Mutations in a minibinder against a cyanobacterial MpsC domain protein

The target was the Na+-translocating membrane potential-generating system MpsC domain-containing protein from Cyanophyceae.

Target sequence: MDSSFPTRGQLERTLSQRIQALYRAQLEHRPSQVFCQMFDEKIAIILEDVVTQPEQLLVESGKEELGEKVREELDQALQPQLKDLIEEIVGVEVLDILSNTKIETGRTATVAILASPPSVRNS

Starting sequence of the 76-residue minibinder: EWYRRLVLIVNDFAMAGGAPGMTQADVERHFQEAMRKLDRIRAAGNPRQRRTVELWKQLVRDEHEKLMREAAARAQ

Every structure and every effect on binding described here was computed, and none was measured in an experiment.

Round 1 introduced p.Tyr3Trp and p.Leu59Arg into the starting binder, the first parent, and predicted affinity fell. Binder Tyr3, on helix 1, had rested against target Gln26 and Ala77, and Leu59, on helix 3, against target Lys69, Val70 and Glu73. The variant could not be placed reliably. The larger ring may have crowded its site, or arginine may have suited the nonpolar target Val70 poorly.

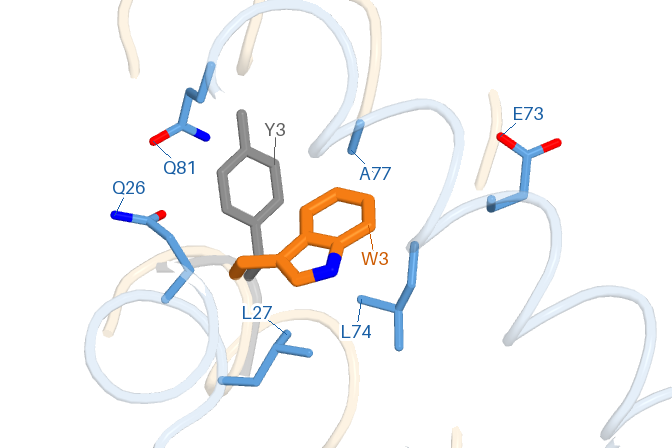
The p.Tyr3Trp site overlaid on the parent's pose, with the old side chain gray, the new one orange and target residues, including Gln26, Leu27 and Ala77, blue. Each close-up shows one of several predicted models, with close polar atoms joined by dashes; the text counts only contacts that most of the models share.

In round 2, p.Asp62Asn and p.Glu63Asp weakened predicted binding. On binder helix 3, Asp62 had only grazed target Lys69, whereas Glu63 had formed a salt bridge with target Lys63 and leaned on target Leu66. No dependable pose emerged, but aspartate is a methylene shorter than glutamate and may have kept the charge without the necessary reach.

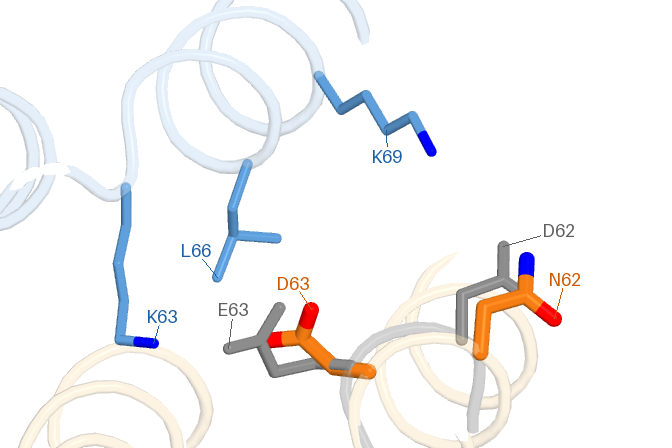
The p.Glu63Asp and p.Asp62Asn sites on the parent's pose, with target Lys63, Leu66 and Lys69.

Grafting p.Arg48Leu and p.Glu63Phe onto the parent in round 3 loosened its modelled grip. Binder Arg48, on helix 3, had lain against target Pro80, and the new contacts were uncertain. Phenylalanine cannot form a salt bridge with target Lys63, a plausible cost, though one that could not be separated from the loss of the arginine.

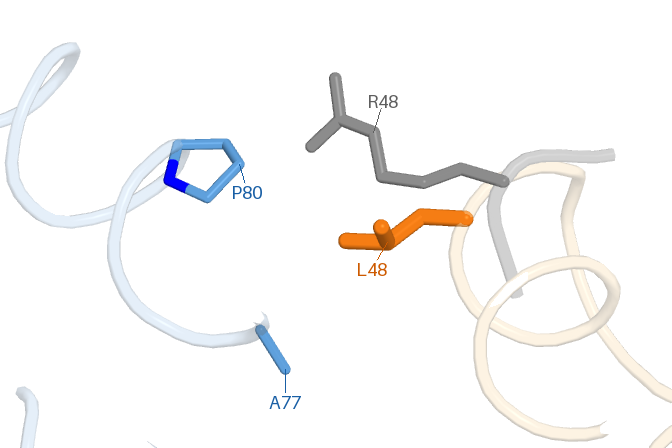
The p.Arg48Leu site on the parent's pose, beside target Ala77 and Pro80.

In the p.Val10Leu and p.Lys66Arg variant of round 4, the predicted hold on the target was weaker. Binder Val10, on helix 1, had sat against target Leu66, while binder Lys66, on helix 3, scarcely reached target Glu65. Leucine may have been too long for the space, but there was no trustworthy pose to check this against.

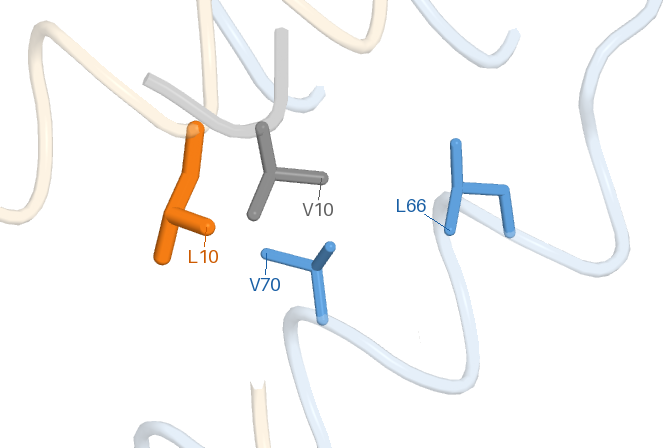
The p.Val10Leu site on the parent's pose, with target Leu66 and Val70.

Round 5 combined p.Tyr3Met with p.Glu63Ala, and computed affinity dropped below the parent's. The binder gave up both the ring beside target Gln26 and Ala77 and the carboxylate paired with target Lys63. Either loss could have mattered, and the variant's position on the target was unresolved.

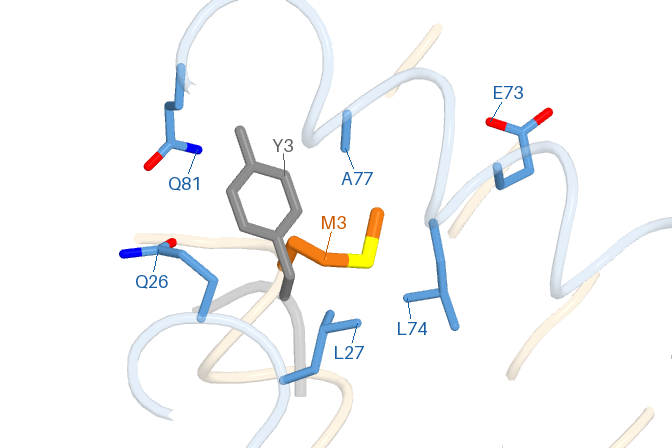
The p.Tyr3Met site among target Gln26, Leu27, Leu74 and Ala77.

In round 6, p.Glu1Gly and p.Trp2Phe greatly strengthened predicted binding. At the binder's N-terminus, Glu1 had brushed target Ala25, Gln26 and Glu28, whereas Gly1 hydrogen-bonded through its backbone to that Glu28. Removing a carboxylate near an acidic residue may have eased repulsion and let the flexible terminus settle. Neither aromatic residue at binder position 2 made steady contact, although an indirect contribution remained possible. Both mutations passed into the new parent.

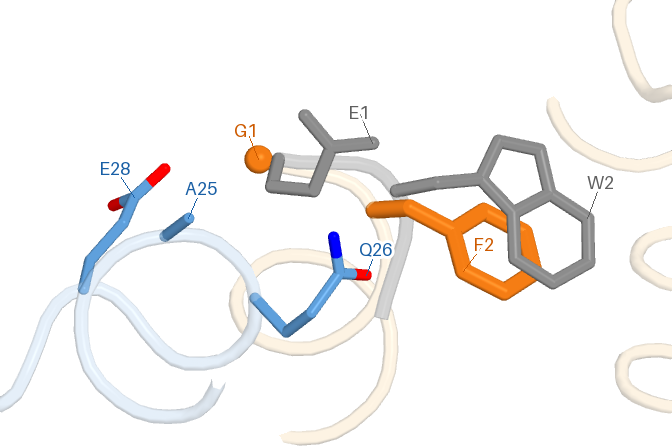
The p.Glu1Gly and p.Trp2Phe sites, with target Ala25, Gln26 and Glu28.

Adding p.Leu67Trp to this parent in round 7 loosened its predicted grip. Binder Leu67, on helix 3, had made only glancing contact with target Lys63, and the tryptophan found no lasting partner. So small a change in contacts did not explain the loss.

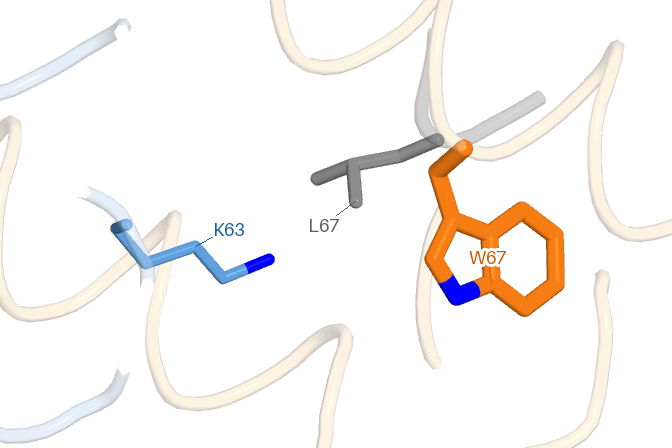
The p.Leu67Trp site, with target Lys63.

With p.Arg48Leu and p.Leu67Ala in round 8, the binder's modelled hold was weaker. In this parent, Arg48 had skimmed target Pro80 and Leu67 had skimmed target Lys63, and neither replacement stayed in touch with the target. These marginal contacts offered little explanation, and the effect could not be assigned to either mutation.

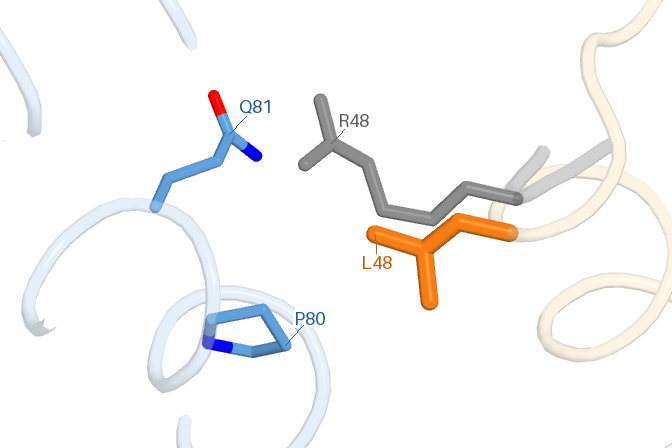
The p.Arg48Leu site, with target Pro80 and Gln81.

Round 9 brought p.Met15Leu and p.Thr52Ile, and predicted affinity stayed about level. Binder Met15, on helix 1, had lain across target Leu58 and Ser61, while leucine only brushed target Leu57, Ser61 and Lys63. Binder position 52, on helix 3, had no steady contact before or after. A new hydrogen bond from binder Arg48 to the backbone of target Ala77 may have offset the looser packing. The parent was kept.

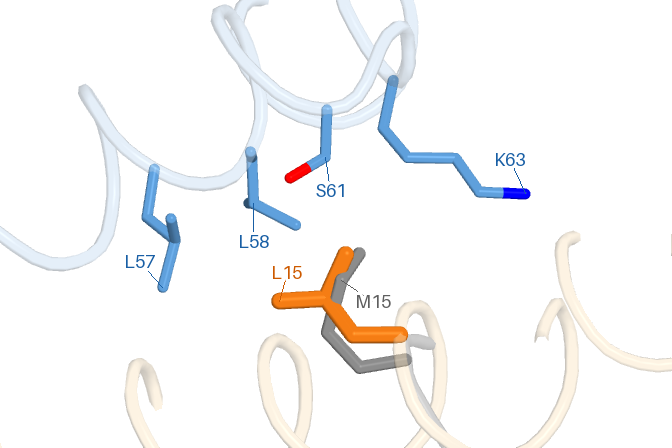
The p.Met15Leu site, with target Leu57, Leu58, Ser61 and Lys63.

In round 10, p.Gly1Tyr and p.Leu67Lys sharply weakened predicted binding. Binder Tyr1 lost glycine's backbone hydrogen bond to target Glu28 and made no steady contact in return, while binder Lys67 brought a positive charge close to target Lys63. The hydrogen bond from binder Asn11 to the backbone of target Pro54 also disappeared. Lost bonds and charge repulsion may both have contributed.

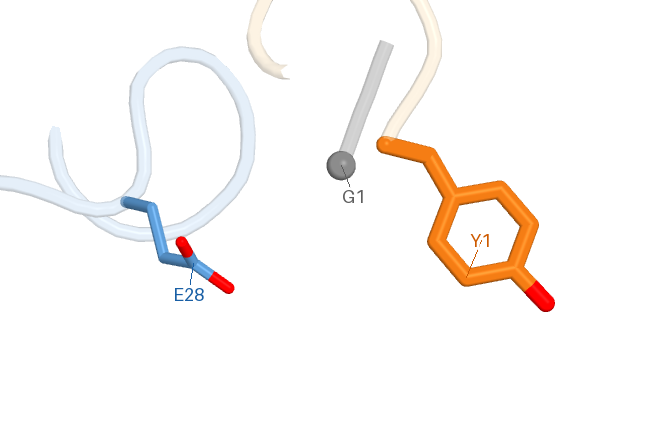
The p.Gly1Tyr site, with target Glu28.

Putting p.Leu8Ala and p.Val10Lys on the parent in round 11 greatly loosened its computed grip. Binder Leu8 and Val10 had given helix 1 nonpolar contacts with target Pro54 and Leu66, respectively. The variant had no reliable pose, but trimming one side chain and charging the other probably spoiled that hydrophobic surface.

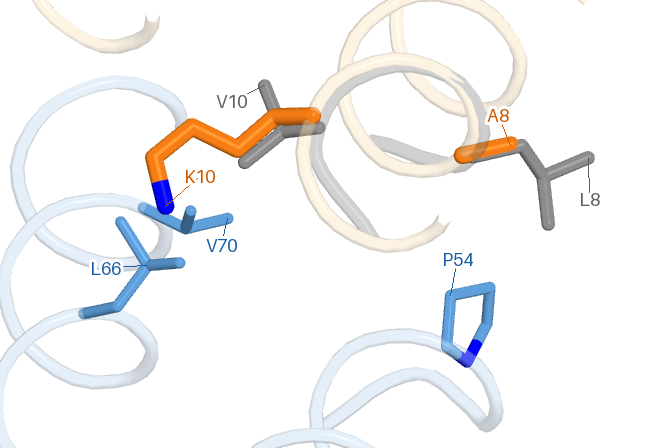
The p.Val10Lys and p.Leu8Ala sites on the parent's pose, with target Pro54, Leu66 and Val70.

In the p.Val7Leu and p.Glu63Lys variant of round 12, the predicted hold was far weaker. The binder adopted a different pose. Its Val7, on helix 1, had contacted target Pro54, Val70 and Leu74, whereas Leu7 met target Thr52, Pro54, Glu55 and Leu74. Binder residue 63 lost its salt bridge and its contact with target Leu66, and merely grazed target Gln53. Reversing the charge opposite target Lys63 plausibly drove the rearrangement.

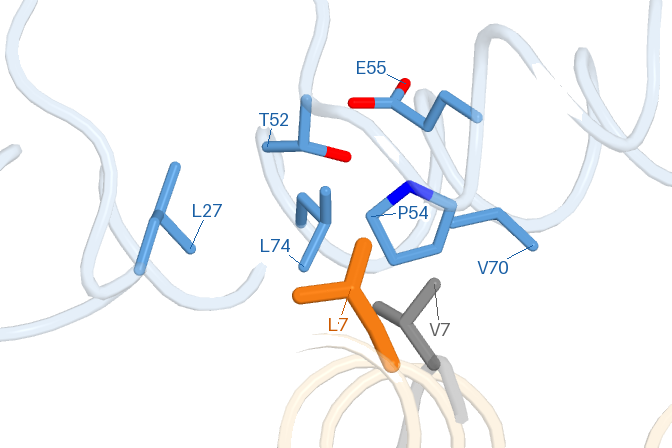
The p.Val7Leu site among target Thr52, Pro54, Glu55, Val70 and Leu74.

In round 13, p.Val7Leu alone greatly strengthened predicted binding and was carried forward. Binder Leu7 lay against target Pro54 and Leu74 but no longer against target Val70, and binder Leu8 eased off target Pro54. The contacts alone did not account for the gain, though the longer side chain may have filled the space more snugly. This result pointed to p.Glu63Lys as the damaging mutation in round 12.

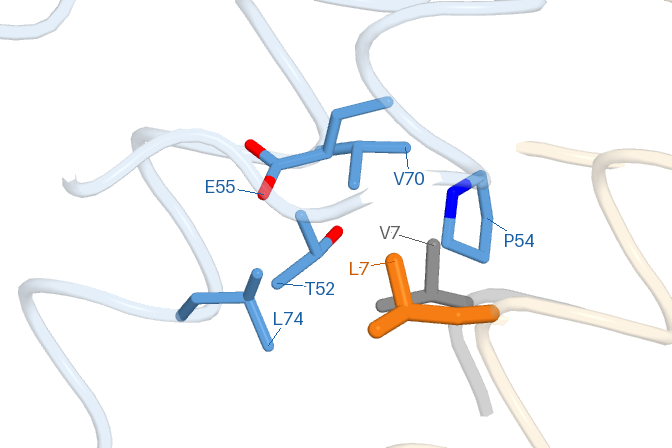
The p.Val7Leu site, with target Pro54, Val70 and Leu74.

Round 14 paired p.Leu7Asn with p.Met15Gln, and predicted affinity fell far below that of the new parent. Binder Asn7 kept target Pro54 and hydrogen-bonded to the backbone of target Leu27, but left target Leu74. Binder Gln15 lost methionine's contacts with target Leu58 and Ser61. As the pose shifted, binder Tyr3 and Arg4 gained hydrogen bonds to target Glu73 and Gln26, respectively, while binder Gly1, Tyr3 and Val10 parted from target Glu28, Leu27 and Leu66. The new polar bonds apparently could not repay the lost packing.

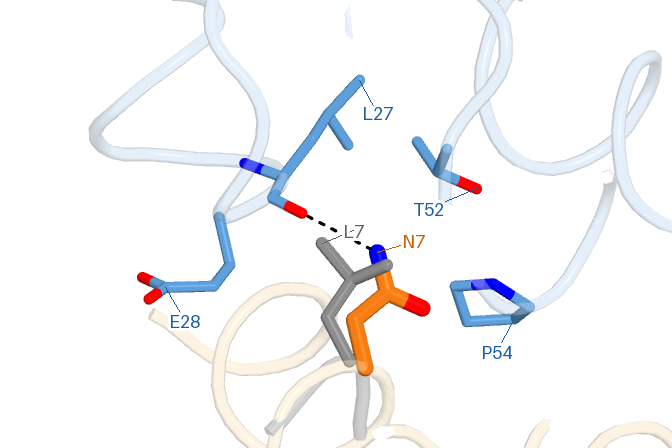
The p.Leu7Asn site, with the parent overlaid on the variant's pose, near target Leu27, Glu28, Thr52 and Pro54.

In round 15, grafting p.Ala14Arg and p.Glu63Lys onto the parent severely loosened its modelled grip. Binder Ala14, on helix 1, had lightly touched target Leu58, Lys63 and Leu66. The variant could not be placed with confidence, but both mutations would add positive charge around target Lys63 while the salt bridge was removed, and arginine may also have been too bulky.

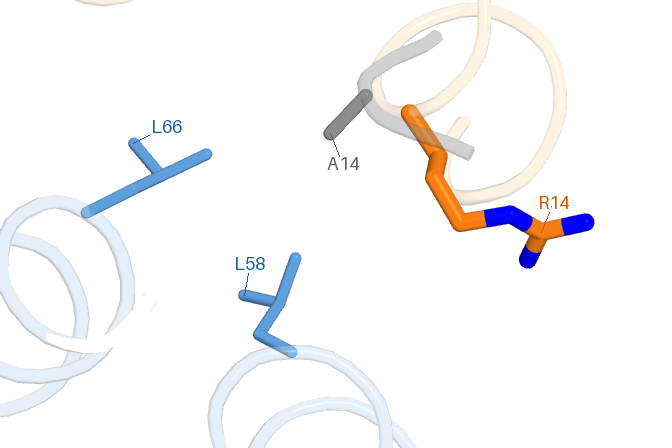
The p.Ala14Arg site on the parent's pose, with target Leu58 and Leu66.

With p.Leu8Tyr and p.Leu55Pro in round 16, the predicted hold was essentially unchanged. Binder Tyr8 settled against target Pro54, which leucine had only grazed, and binder Tyr3 picked up target Gln26. At binder position 55, proline contacted target Glu73 as leucine had. Proline tends to strain a helix, so a cost in helix 3 may have cancelled the added packing. Neither mutation was kept.

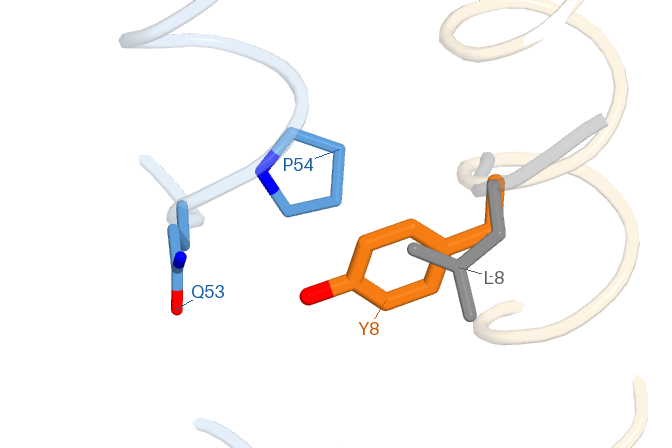
The p.Leu8Tyr site, with target Gln53 and Pro54.

Round 17 introduced p.Tyr3Leu and p.Asn11Val, and predicted affinity improved. Binder Leu3 retained tyrosine's contacts with target Leu27, Leu74 and Ala77 and added target Gln26 and Leu78. Binder Val11 kept target Pro54 and also reached target Leu58. The backbones of binder Leu3 and Arg4 both hydrogen-bonded to that of target Gln26, and binder Arg4 and Leu8 closed on target Leu27 and Pro54, although binder Leu7 left target Leu74 and binder Met15 left target Leu58. Branched aliphatic side chains seemed to suit this leucine-rich surface, but neither mutation was tested alone. Both were kept.

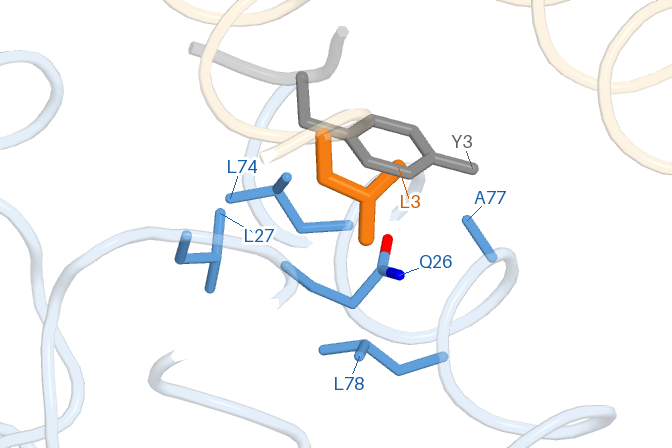
The p.Tyr3Leu site among target Gln26, Leu27, Leu74, Ala77 and Leu78.

The round 17 variant was the best design overall. It carried p.Glu1Gly, p.Trp2Phe, p.Tyr3Leu, p.Val7Leu and p.Asn11Val, had a confidently modelled interface, and was predicted to bind far better than the start.

Final sequence: GFLRRLLLIVVDFAMAGGAPGMTQADVERHFQEAMRKLDRIRAAGNPRQRRTVELWKQLVRDEHEKLMREAAARAQ

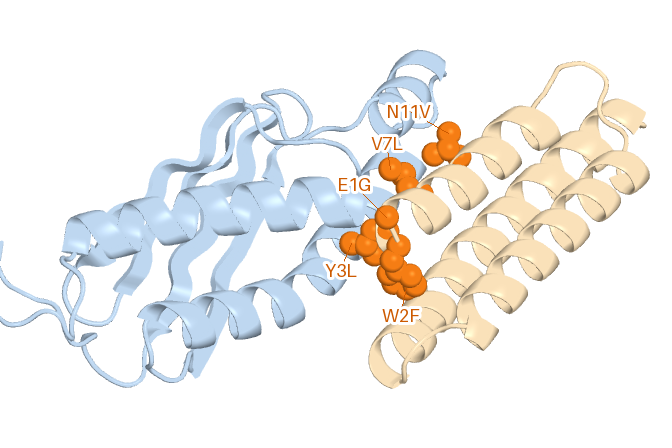
The whole final complex, with the target pale blue, the binder pale orange and the side chains that differ from the start as orange spheres.

Against this target, the predictions favored a largely aliphatic face on binder helix 1. Leu3 fitted among target Leu27, Leu74, Ala77 and Leu78, while binder Leu7, Leu8 and Val11 gathered around target Pro54. Leucine over valine at position 7 was the only gain traced to a single mutation. Farther along, binder Val10 covered target Leu66, the small Ala14 met target Lys63, and Met15 stretched over target Leu57, Ser61 and Lys63. Polar contacts secured the N-terminal end, where target Glu28 took a hydrogen bond from binder Gly1 and a salt bridge from Arg4, and target Gln26 paired with the binder's backbone.

On helix 3, the favored design kept hydrophobic Trp56 and Leu59 against target Val70 and Glu73, Arg48 against target Pro80 with a salt bridge to target Asp84, and Glu63 paired with target Lys63. Every variant that replaced this glutamate had weaker predicted binding, although each carried a second mutation. The predictions argued against positive charge near target Lys63, against polar or charged residues at binder positions 7, 10, 15 and 59, and against replacing binder Leu67, with most of that evidence also coming from paired mutations.